# Shaping a nanobody against a plasmid stabilization protein

The target is a plasmid stabilization system protein from Bacteria candidate phyla.

Target sequence: MYQIILEKKVQKFLLKHKGQPLVAQFRQALTQLALNPYQNNLDIKILVGLPHSYRLRIGKWRFLYEIIDEKIIINFFDAGAR

Starting nanobody, numbered sequentially along the chain: EVQLVESGGGLVQPGGSLRLSCAASGSIFRISNMAWYRQAPGKGRELVAGIVEGLPIYYADSVKGRFTISRDNAKNTLYLQMNSLRPEDTAVYYCAFFRINRRRRRLEEYWGQGTLVTVSS

A model of the two together, with the target as the first chain:
């Protein structure tokens, strides 16, 4: 399993929306990413200009993450509305 | 080495049930980080359900409430209970195991041969 890291900005975003369906939906997305970050049912796009970086969309929200294969890490570094 | 063998597929009428099994052997002592995928004719492979330790079980929206993934660590076996089957569930079902090879720093994917599920009147 890839180690999932949520940077403070993402943690604060999830706390701000505590109790909303978004949090459960995000945790379900984490299950898919941890199984296989390259083959899942998620709405993901590559971030142009940032190496190994991706945008996960859940409803009207988006989460930015990077994959650090050498350390087996998925690091979420941003979250917000579009 | 990891070997995965699926079983339990077959022909069933709409509304029926099937239980798929995936027996895992080799260097696996506990079922974790395993999933069921399916591939319908002419379509891409779809993630159906997955188990990752420490995270909630995943189900595709199309199967929520009808399919149940479970595991038996004593038998190293992953199950998919499929209830209220519909014609659109017709596919080859694959179990998959994903392991991180820390020494080689890569994701290792292990796939079974697949088991055909046909839902037809």
């Amino acid at each position: 399993m890839y180690q999932i890291i949520l940077e403070k900005k993402v943690q604060k975003f999830l706390l701000k929306h505590k109790g909303q369906p978004l949090v459960a939906q995000f945790r379900q997305a984490l299950t898919q990413l941890a199984l296989n970050p390259y083959q899942n049912n998620l709405d993901i796009k590559i971030l142009v200009g940032l190496p190994h970086s991706y945008r996960l969309r859940i409803g009207k929200w988006r989460f930015l993450y990077e994959i650090i294969d050498e350390k087996i890490i998925i690091n979420f570094f941003d979250a917000g509305a579009r | 080495e990891v070997q995965l063998v699926e079983s339990g597929g077959g022909l069933v009428q709409p509304g029926g049930s099937l239980r798929l099994s995936c027996a895992a052997s080799g260097s696996i002592f506990r079922i974790s980080n395993m999933a069921w995928y399916r591939q319908a004719p002419g379509k891409g492979r779809e993630l159906v359900a997955g188990i990752v330790e420490g995270l909630p079980i995943y189900y595709a929206d199309s199967v929520k409430g009808r399919f149940t993934i479970s595991r038996d660590n004593a038998k190293n076996t992953l199950y998919l209970q499929m209830n209220s089957l519909r014609p659109e569930d017709t596919a080859v079902y694959y179990c998959a195991f994903f392991r991180i090879n820390r020494r080689r720093r890569r994701l290792e994917e292990y796939w079974g041969q697949g088991t055909l599920v046909t839902v037809s009147s």

Every statement about binding here traces back to a predicted score for the interface, and the structures too are computed, not measured.

## Around CDR2 and the base of CDR3

The first mutant combines N33->M in the nanobody's CDR1 with L55->H in CDR2. N33 rests against the target's M1, while L55 lies on L30 and T31 of a target helix. Predicted affinity falls sharply, and the model finds no convincing placement for the mutant. A polar histidine may be a poor substitute for leucine on that helix, though either substitution could be responsible.

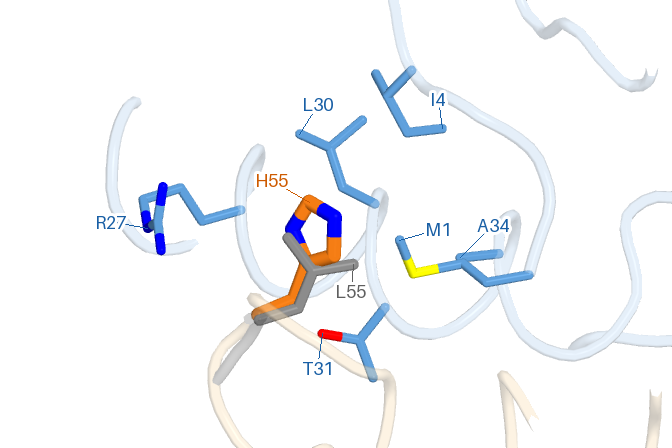
L55->H overlaid on the earlier design's pose, with the old side chain gray, the new one orange, and target residues including L30 and T31 blue. These views use one predicted model apiece and draw its polar contacts as dashes; a bond that most other predictions lack is treated as absent in the text.

Working again from the starting design, the next mutant carries G54->T and E109->Q. G54 grazes the target's R27, and E109, in CDR3, hydrogen-bonds to the target's N36. The pair is predicted to be deleterious, and its pose is uncertain. Threonine may restrict a turn that glycine allows, or the neutral glutamine may make a weaker partner for N36.

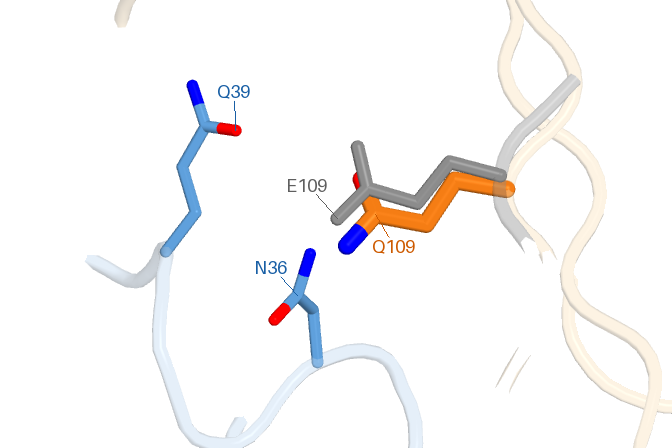
E109->Q on the earlier pose, beside target N36 and Q39.

N33->K comes with F98->L, changing the asparagine on the target's M1 and the CDR3 ring that covers the target's L35 and N36. This mutant is less likely to bind, by the model. Its contacts cannot be trusted, but leucine offers less surface than phenylalanine, and lysine would bring a charge next to a greasy methionine.

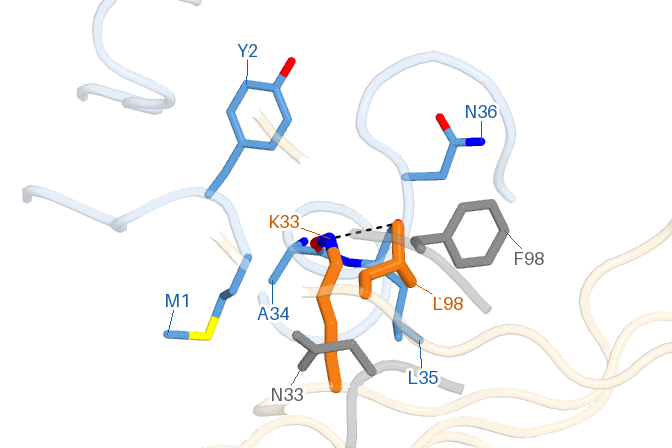
N33->K and F98->L with target M1, L35 and N36.

P56->L and I100->L put a leucine in each of two loops. P56 leans on the target's R27 and makes a backbone hydrogen bond to its T31; I100 touches the target's M1, Y2 and I72. The result is inferior by the score and has no reliable pose. Proline and beta-branched isoleucine both restrict the backbone more than leucine does, so either loop may lose some of its shape.

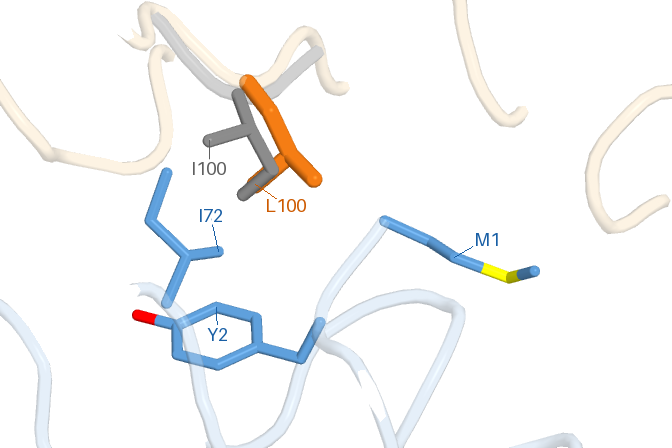
I100->L near target M1, Y2 and I72.

Within CDR2, V52->E is paired with L55->M. V52 sits among the target's M1, T31, A34 and L35, next to where L55 meets L30 and T31. These substitutions are predicted to be severely damaging. No dependable structure emerges, but the cost of burying a glutamate in such nonpolar surroundings is a plausible cause.

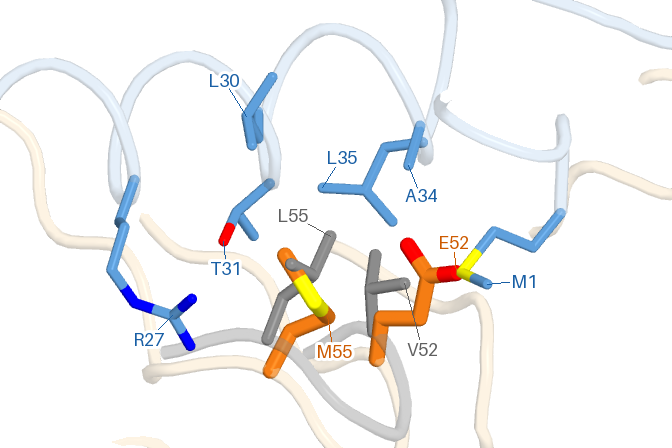
V52->E and L55->M on the earlier pose, with target M1, L30, T31, A34 and L35.

L107->H alters a single CDR3 residue, a leucine lying against the target's N36. It is predicted to be neutral and is not carried forward. The histidine meets the target's Y2 instead, while the nanobody's Y37 loses its hydrogen bond and packing with target Q39, and its R105 leaves target E70. The new contact may roughly offset those losses.

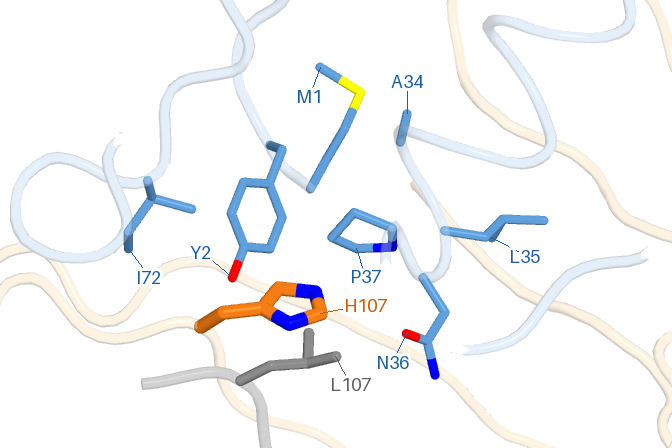
L107->H among target Y2, L35 and N36.

L55->T shortens the side chain that covers the target's L30 and T31. Predicted affinity falls, and the model cannot settle on a pose. Because this substitution comes alone, the loss belongs to position 55: a small, polar threonine probably cannot cover the helix as leucine does.

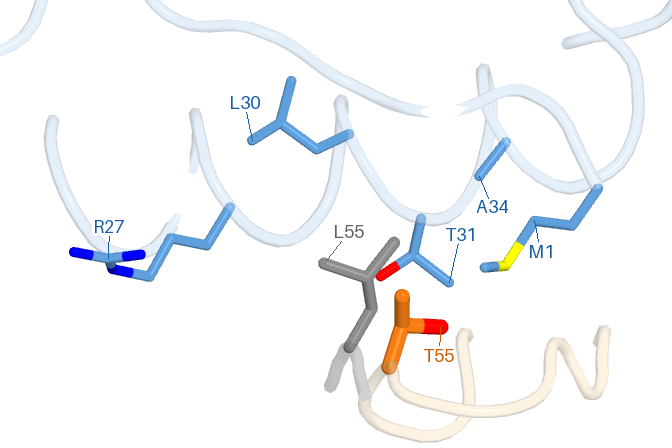
L55->T facing target L30 and T31.

Further along CDR2 come I57->Y and Y58->K. The backbone of I57 hydrogen-bonds to the target's Q28, while Y58 lies across the target's T31 and Q32 and hydrogen-bonds to its N41. By the model, this mutant is less likely to bind. Its placement is unclear, though lysine would struggle to replace a flat ring with a polar tip, and the extra bulk at 57 could also matter.

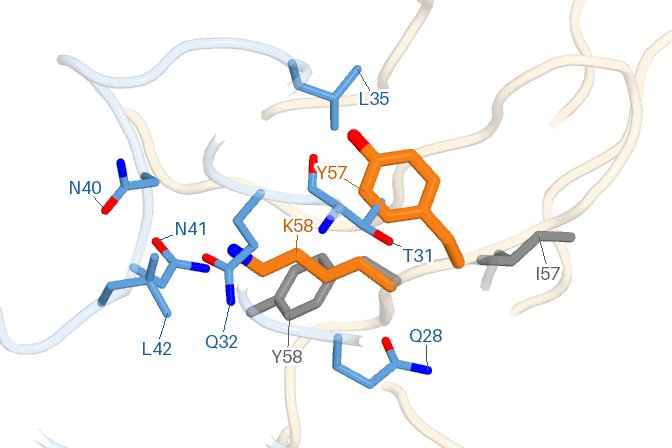
I57->Y and Y58->K on the earlier pose, with target Q28, T31, Q32 and N41.

L55->A and P56->V change neighbors that together contact R27, L30 and T31 on the target helix. The combination is predicted to be damaging and yields no trustworthy complex. Alanine removes most of leucine's packing surface, which fits the threonine result, but the loss of proline may contribute too.

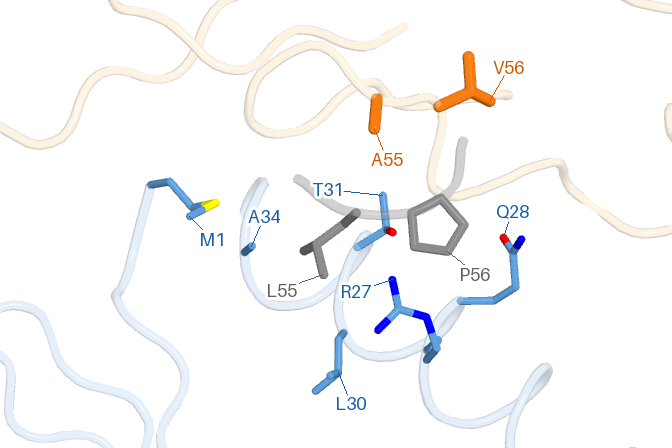
L55->A and P56->V on the earlier pose, along target R27, L30 and T31.

## CDR3 and the patch around the target's N-terminus

L107->I and E109->K alter two partners of the target's N36, one that rests on it and one that hydrogen-bonds to it. The mutant is inferior by the score to the starting design, which is still the best design so far. With the pose unresolved, one guess is that reversing the charge at 109 disrupts the hydrogen bond; isoleucine's different branching is another.

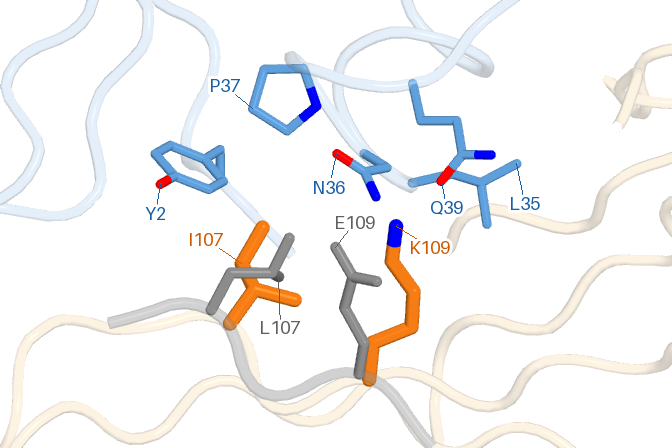
L107->I and E109->K on the earlier pose, near target Y2, N36 and Q39.

I100->E replaces the isoleucine on the target's M1, Y2 and I72, and R105->I replaces an arginine lying against the target's E70. Predicted affinity drops steeply, leaving no credible pose. Both substitutions look chemically mismatched, since one puts a charge on a hydrophobic patch and the other removes a positive charge from beside an acidic residue.

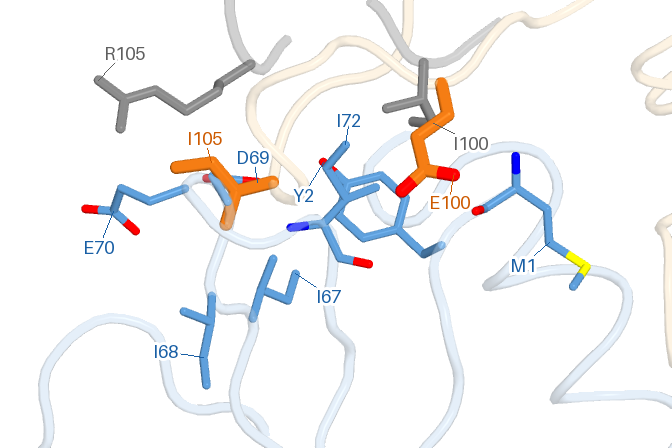
I100->E and R105->I on the earlier pose, with target M1, Y2, E70 and I72.

I100->P changes that same isoleucine on the target's M1, Y2 and I72, this time alone. It is predicted to be beneficial, and the mutant becomes the best design so far. Proline keeps only the contact with I72, but the nanobody's R102 gains a hydrogen bond to the backbone of target K71, and its L107 now reaches target Y2. The likely explanation is that proline holds CDR3 in a shape that positions its neighbors well, which neither leucine nor glutamate would be expected to do.

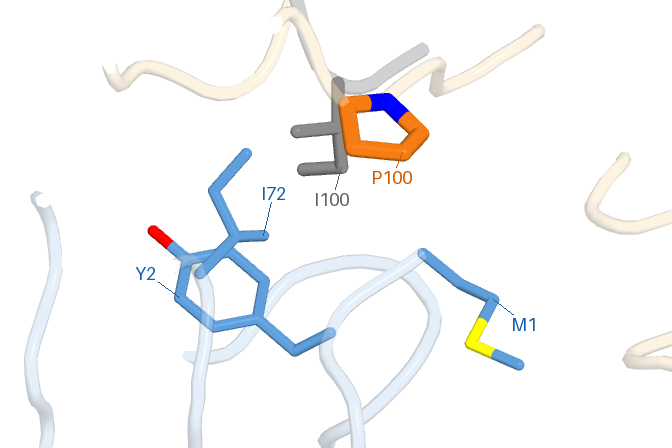
I100->P beside target M1, Y2 and I72.

With P100 in place, the next mutant adds G50->S and L107->N. G50, in CDR2, skims the target's T31 and L35, and L107 rests on the target's Y2. The pair is predicted to be strongly deleterious and is dropped. The model offers no firm placement, but there may be little room for a side chain at 50, and asparagine would give Y2 less nonpolar surface to lie against.

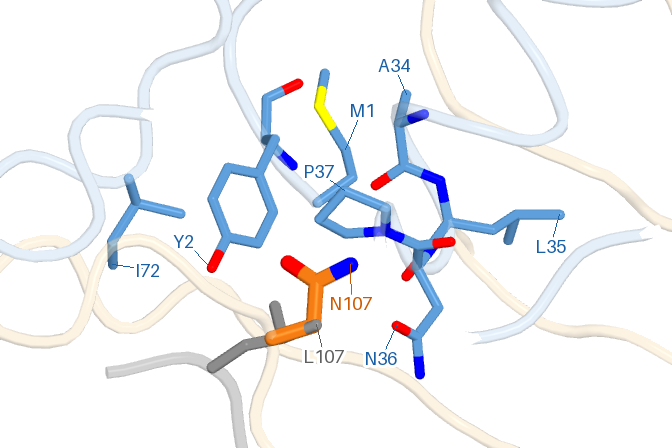
L107->N on the earlier pose, with target Y2, L35 and N36.

R106->N and L107->Y change adjacent CDR3 residues. R106 only brushes the target's D69 and I72, whereas L107 sits on its Y2. Predicted affinity rises, and both substitutions join P100 in the best design so far.

The tyrosine nestles among the target's M1, Y2, L35 and I72 and hydrogen-bonds to the backbone of its A34 and L35. N106 stays at the fringe of I72, and the nanobody's W111 loses contact with target Q39. Tyrosine's hydrophobic ring and polar hydroxyl seem well matched to a nonpolar patch edged by backbone groups, although this mutant alone cannot divide the credit.

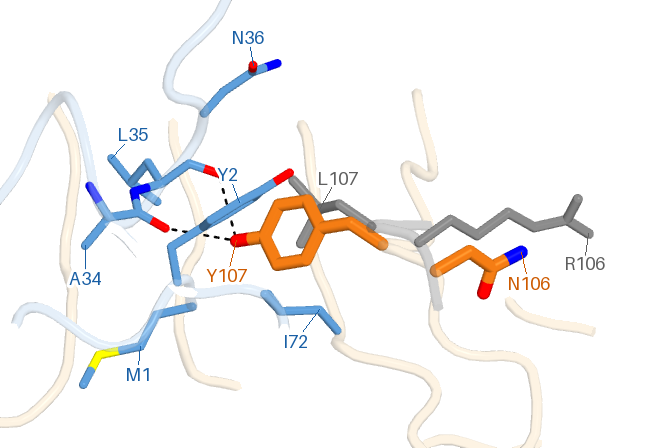
L107->Y and R106->N with target M1, Y2, A34, L35 and I72.

## The helix face and its adjoining loops

V52->F and L55->Y bring aromatic rings into CDR2, where V52 now contacts the target's M1, T31 and L35, and L55 covers its L30 and T31. This mutant is far less likely to bind, by the model, and is set aside without a clear pose. Crowding is a reasonable suspicion: the loop already lies close to the helix, and one or both rings may not fit.

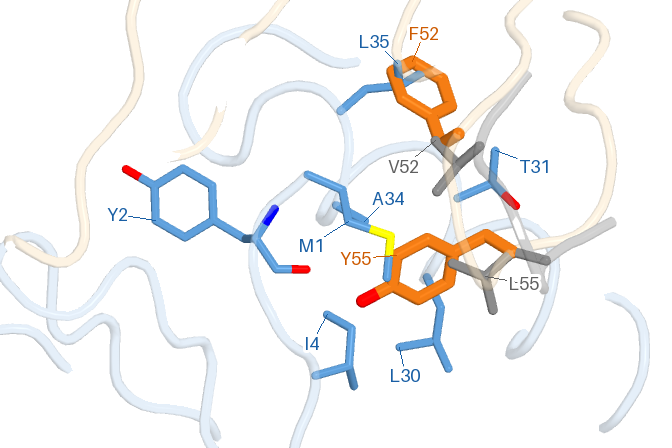
V52->F and L55->Y on the earlier pose, against target M1, L30, T31 and L35.

E53->D shortens an acidic side chain at the edge of the target's M1, and N106->R restores the original arginine at a position just within reach of the target's I72. The mutant is superior by the score, so the best design so far now carries D53, P100 and Y107. Both changed residues still make only glancing contacts, which do not explain the gain.

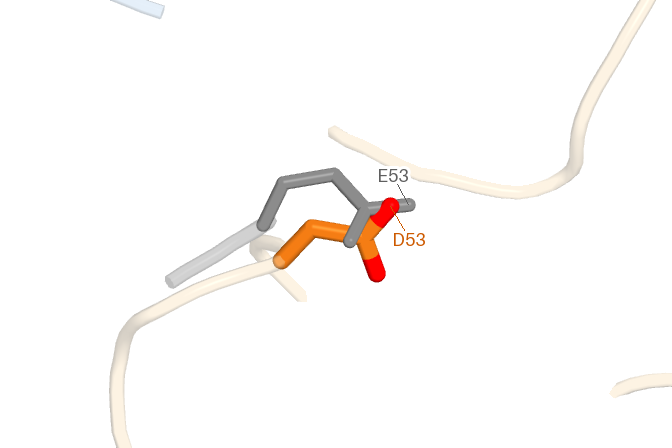
E53->D, with no target residue close enough to be drawn.

P56->Q swaps out the proline that leans on the target's R27 and bonds through its backbone to T31. Predicted affinity falls, so proline stays. Glutamine keeps the backbone bond and adds a hydrogen bond to target Q28, but the packing on R27 goes, and the nanobody's V52 and L55 lose touch with target T31 and L30, respectively. Proline probably braces CDR2 against the helix, a reading consistent with the earlier mutants bearing leucine or valine here.

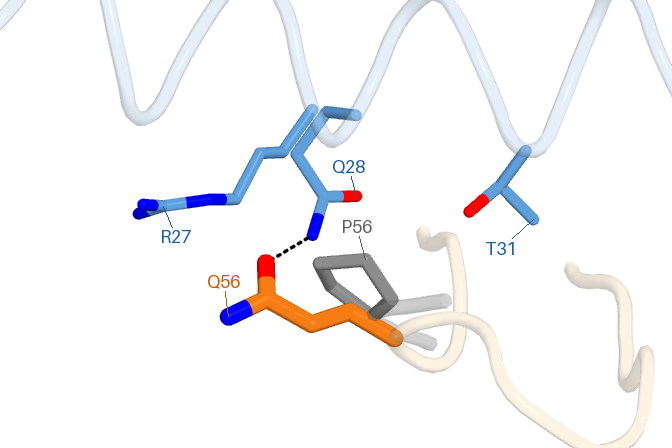
P56->Q with target R27, Q28 and T31.

Y58->S is tried together with N101->K. Y58 spans the target's T31 and Q32 and hydrogen-bonds to its N41, while N101 makes only faint contact with the target's I72. The substitutions are predicted to be highly damaging and are not kept. The pose is in doubt, but serine seems too short to do either of tyrosine's jobs. Both mutants that remove this ring fare poorly, though each carries a second substitution.

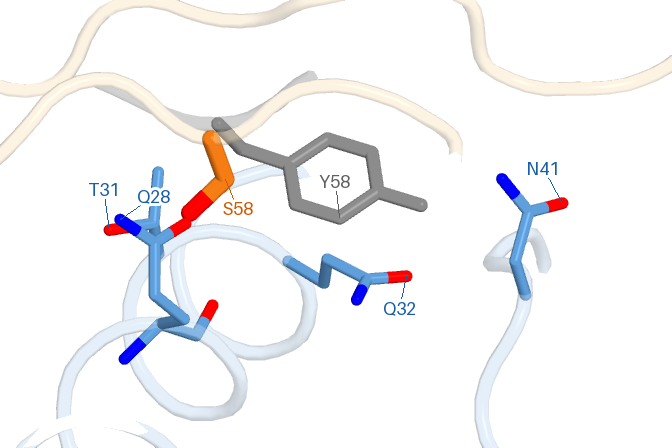
Y58->S on the earlier pose, near target T31, Q32 and N41.

Y107->L returns the original leucine to the site where tyrosine touches the target's M1, Y2, L35 and I72 and bonds to the backbone of A34 and L35. The mutant is far inferior by the score. Leucine reaches only the target's Y2 and N36, and its side chain cannot form hydrogen bonds. This single substitution isolates Y107 as a major contributor to predicted affinity, probably through both its ring and its hydroxyl.

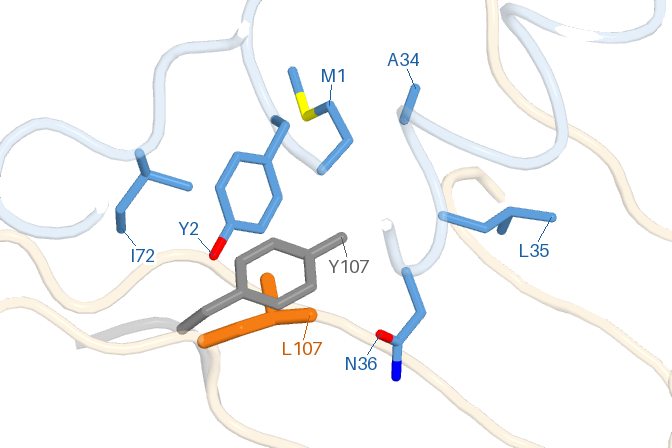
Y107->L among target M1, Y2, A34, L35, N36 and I72.

## The whole interface

The best design overall differs from the start by E53->D, I100->P and L107->Y. It is far superior to the starting nanobody by the score, and its interface is predicted with confidence.

Final sequence: EVQLVESGGGLVQPGGSLRLSCAASGSIFRISNMAWYRQAPGKGRELVAGIVDGLPIYYADSVKGRFTISRDNAKNTLYLQMNSLRPEDTAVYYCAFFRPNRRRRRYEEYWGQGTLVTVSS

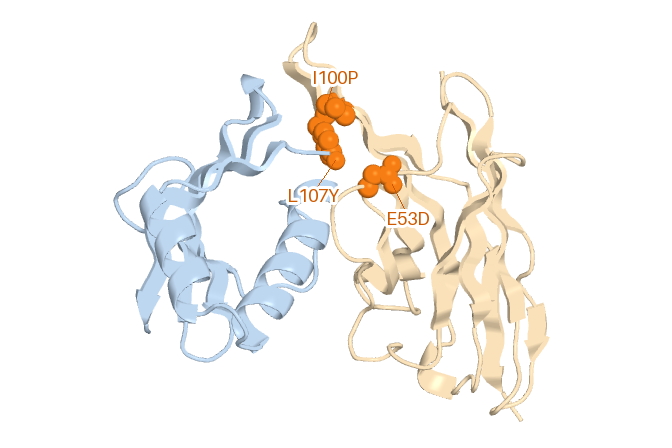
The final complex, with the target pale blue, the nanobody pale orange, and the side chains that differ from the start as orange spheres.

In CDR3, the predictions favor a tyrosine at 107, which covers the target's M1, Y2, L35 and I72 while hydrogen-bonding to the backbone at the end of the helix. They also favor proline at 100, apparently for the shape it gives the loop, since it touches less of the target than the isoleucine it replaces.

Along the target helix, they favor a closely fitted CDR2, with a hydrophobic leucine at 55 on L30 and T31 and a rigid proline at 56 beside R27. Paired substitutions suggest, less firmly, keeping a small nonpolar residue at 52, glycines at 50 and 54, and a tyrosine at 58 that reaches the target's N41. The same caution applies to N33 on the target's M1, F98 on its L35 and N36, and R105 on its E70. D53 is retained, but its own contribution is unknown.

The changes to avoid, by these predictions, are charges facing the nonpolar surface at 52 or 100, large rings at 52 and 55 together, and smaller side chains at 55, 58 or 107. As glutamine at 56 suggests, a new hydrogen bond is unlikely to help if it costs the surrounding loop its packing.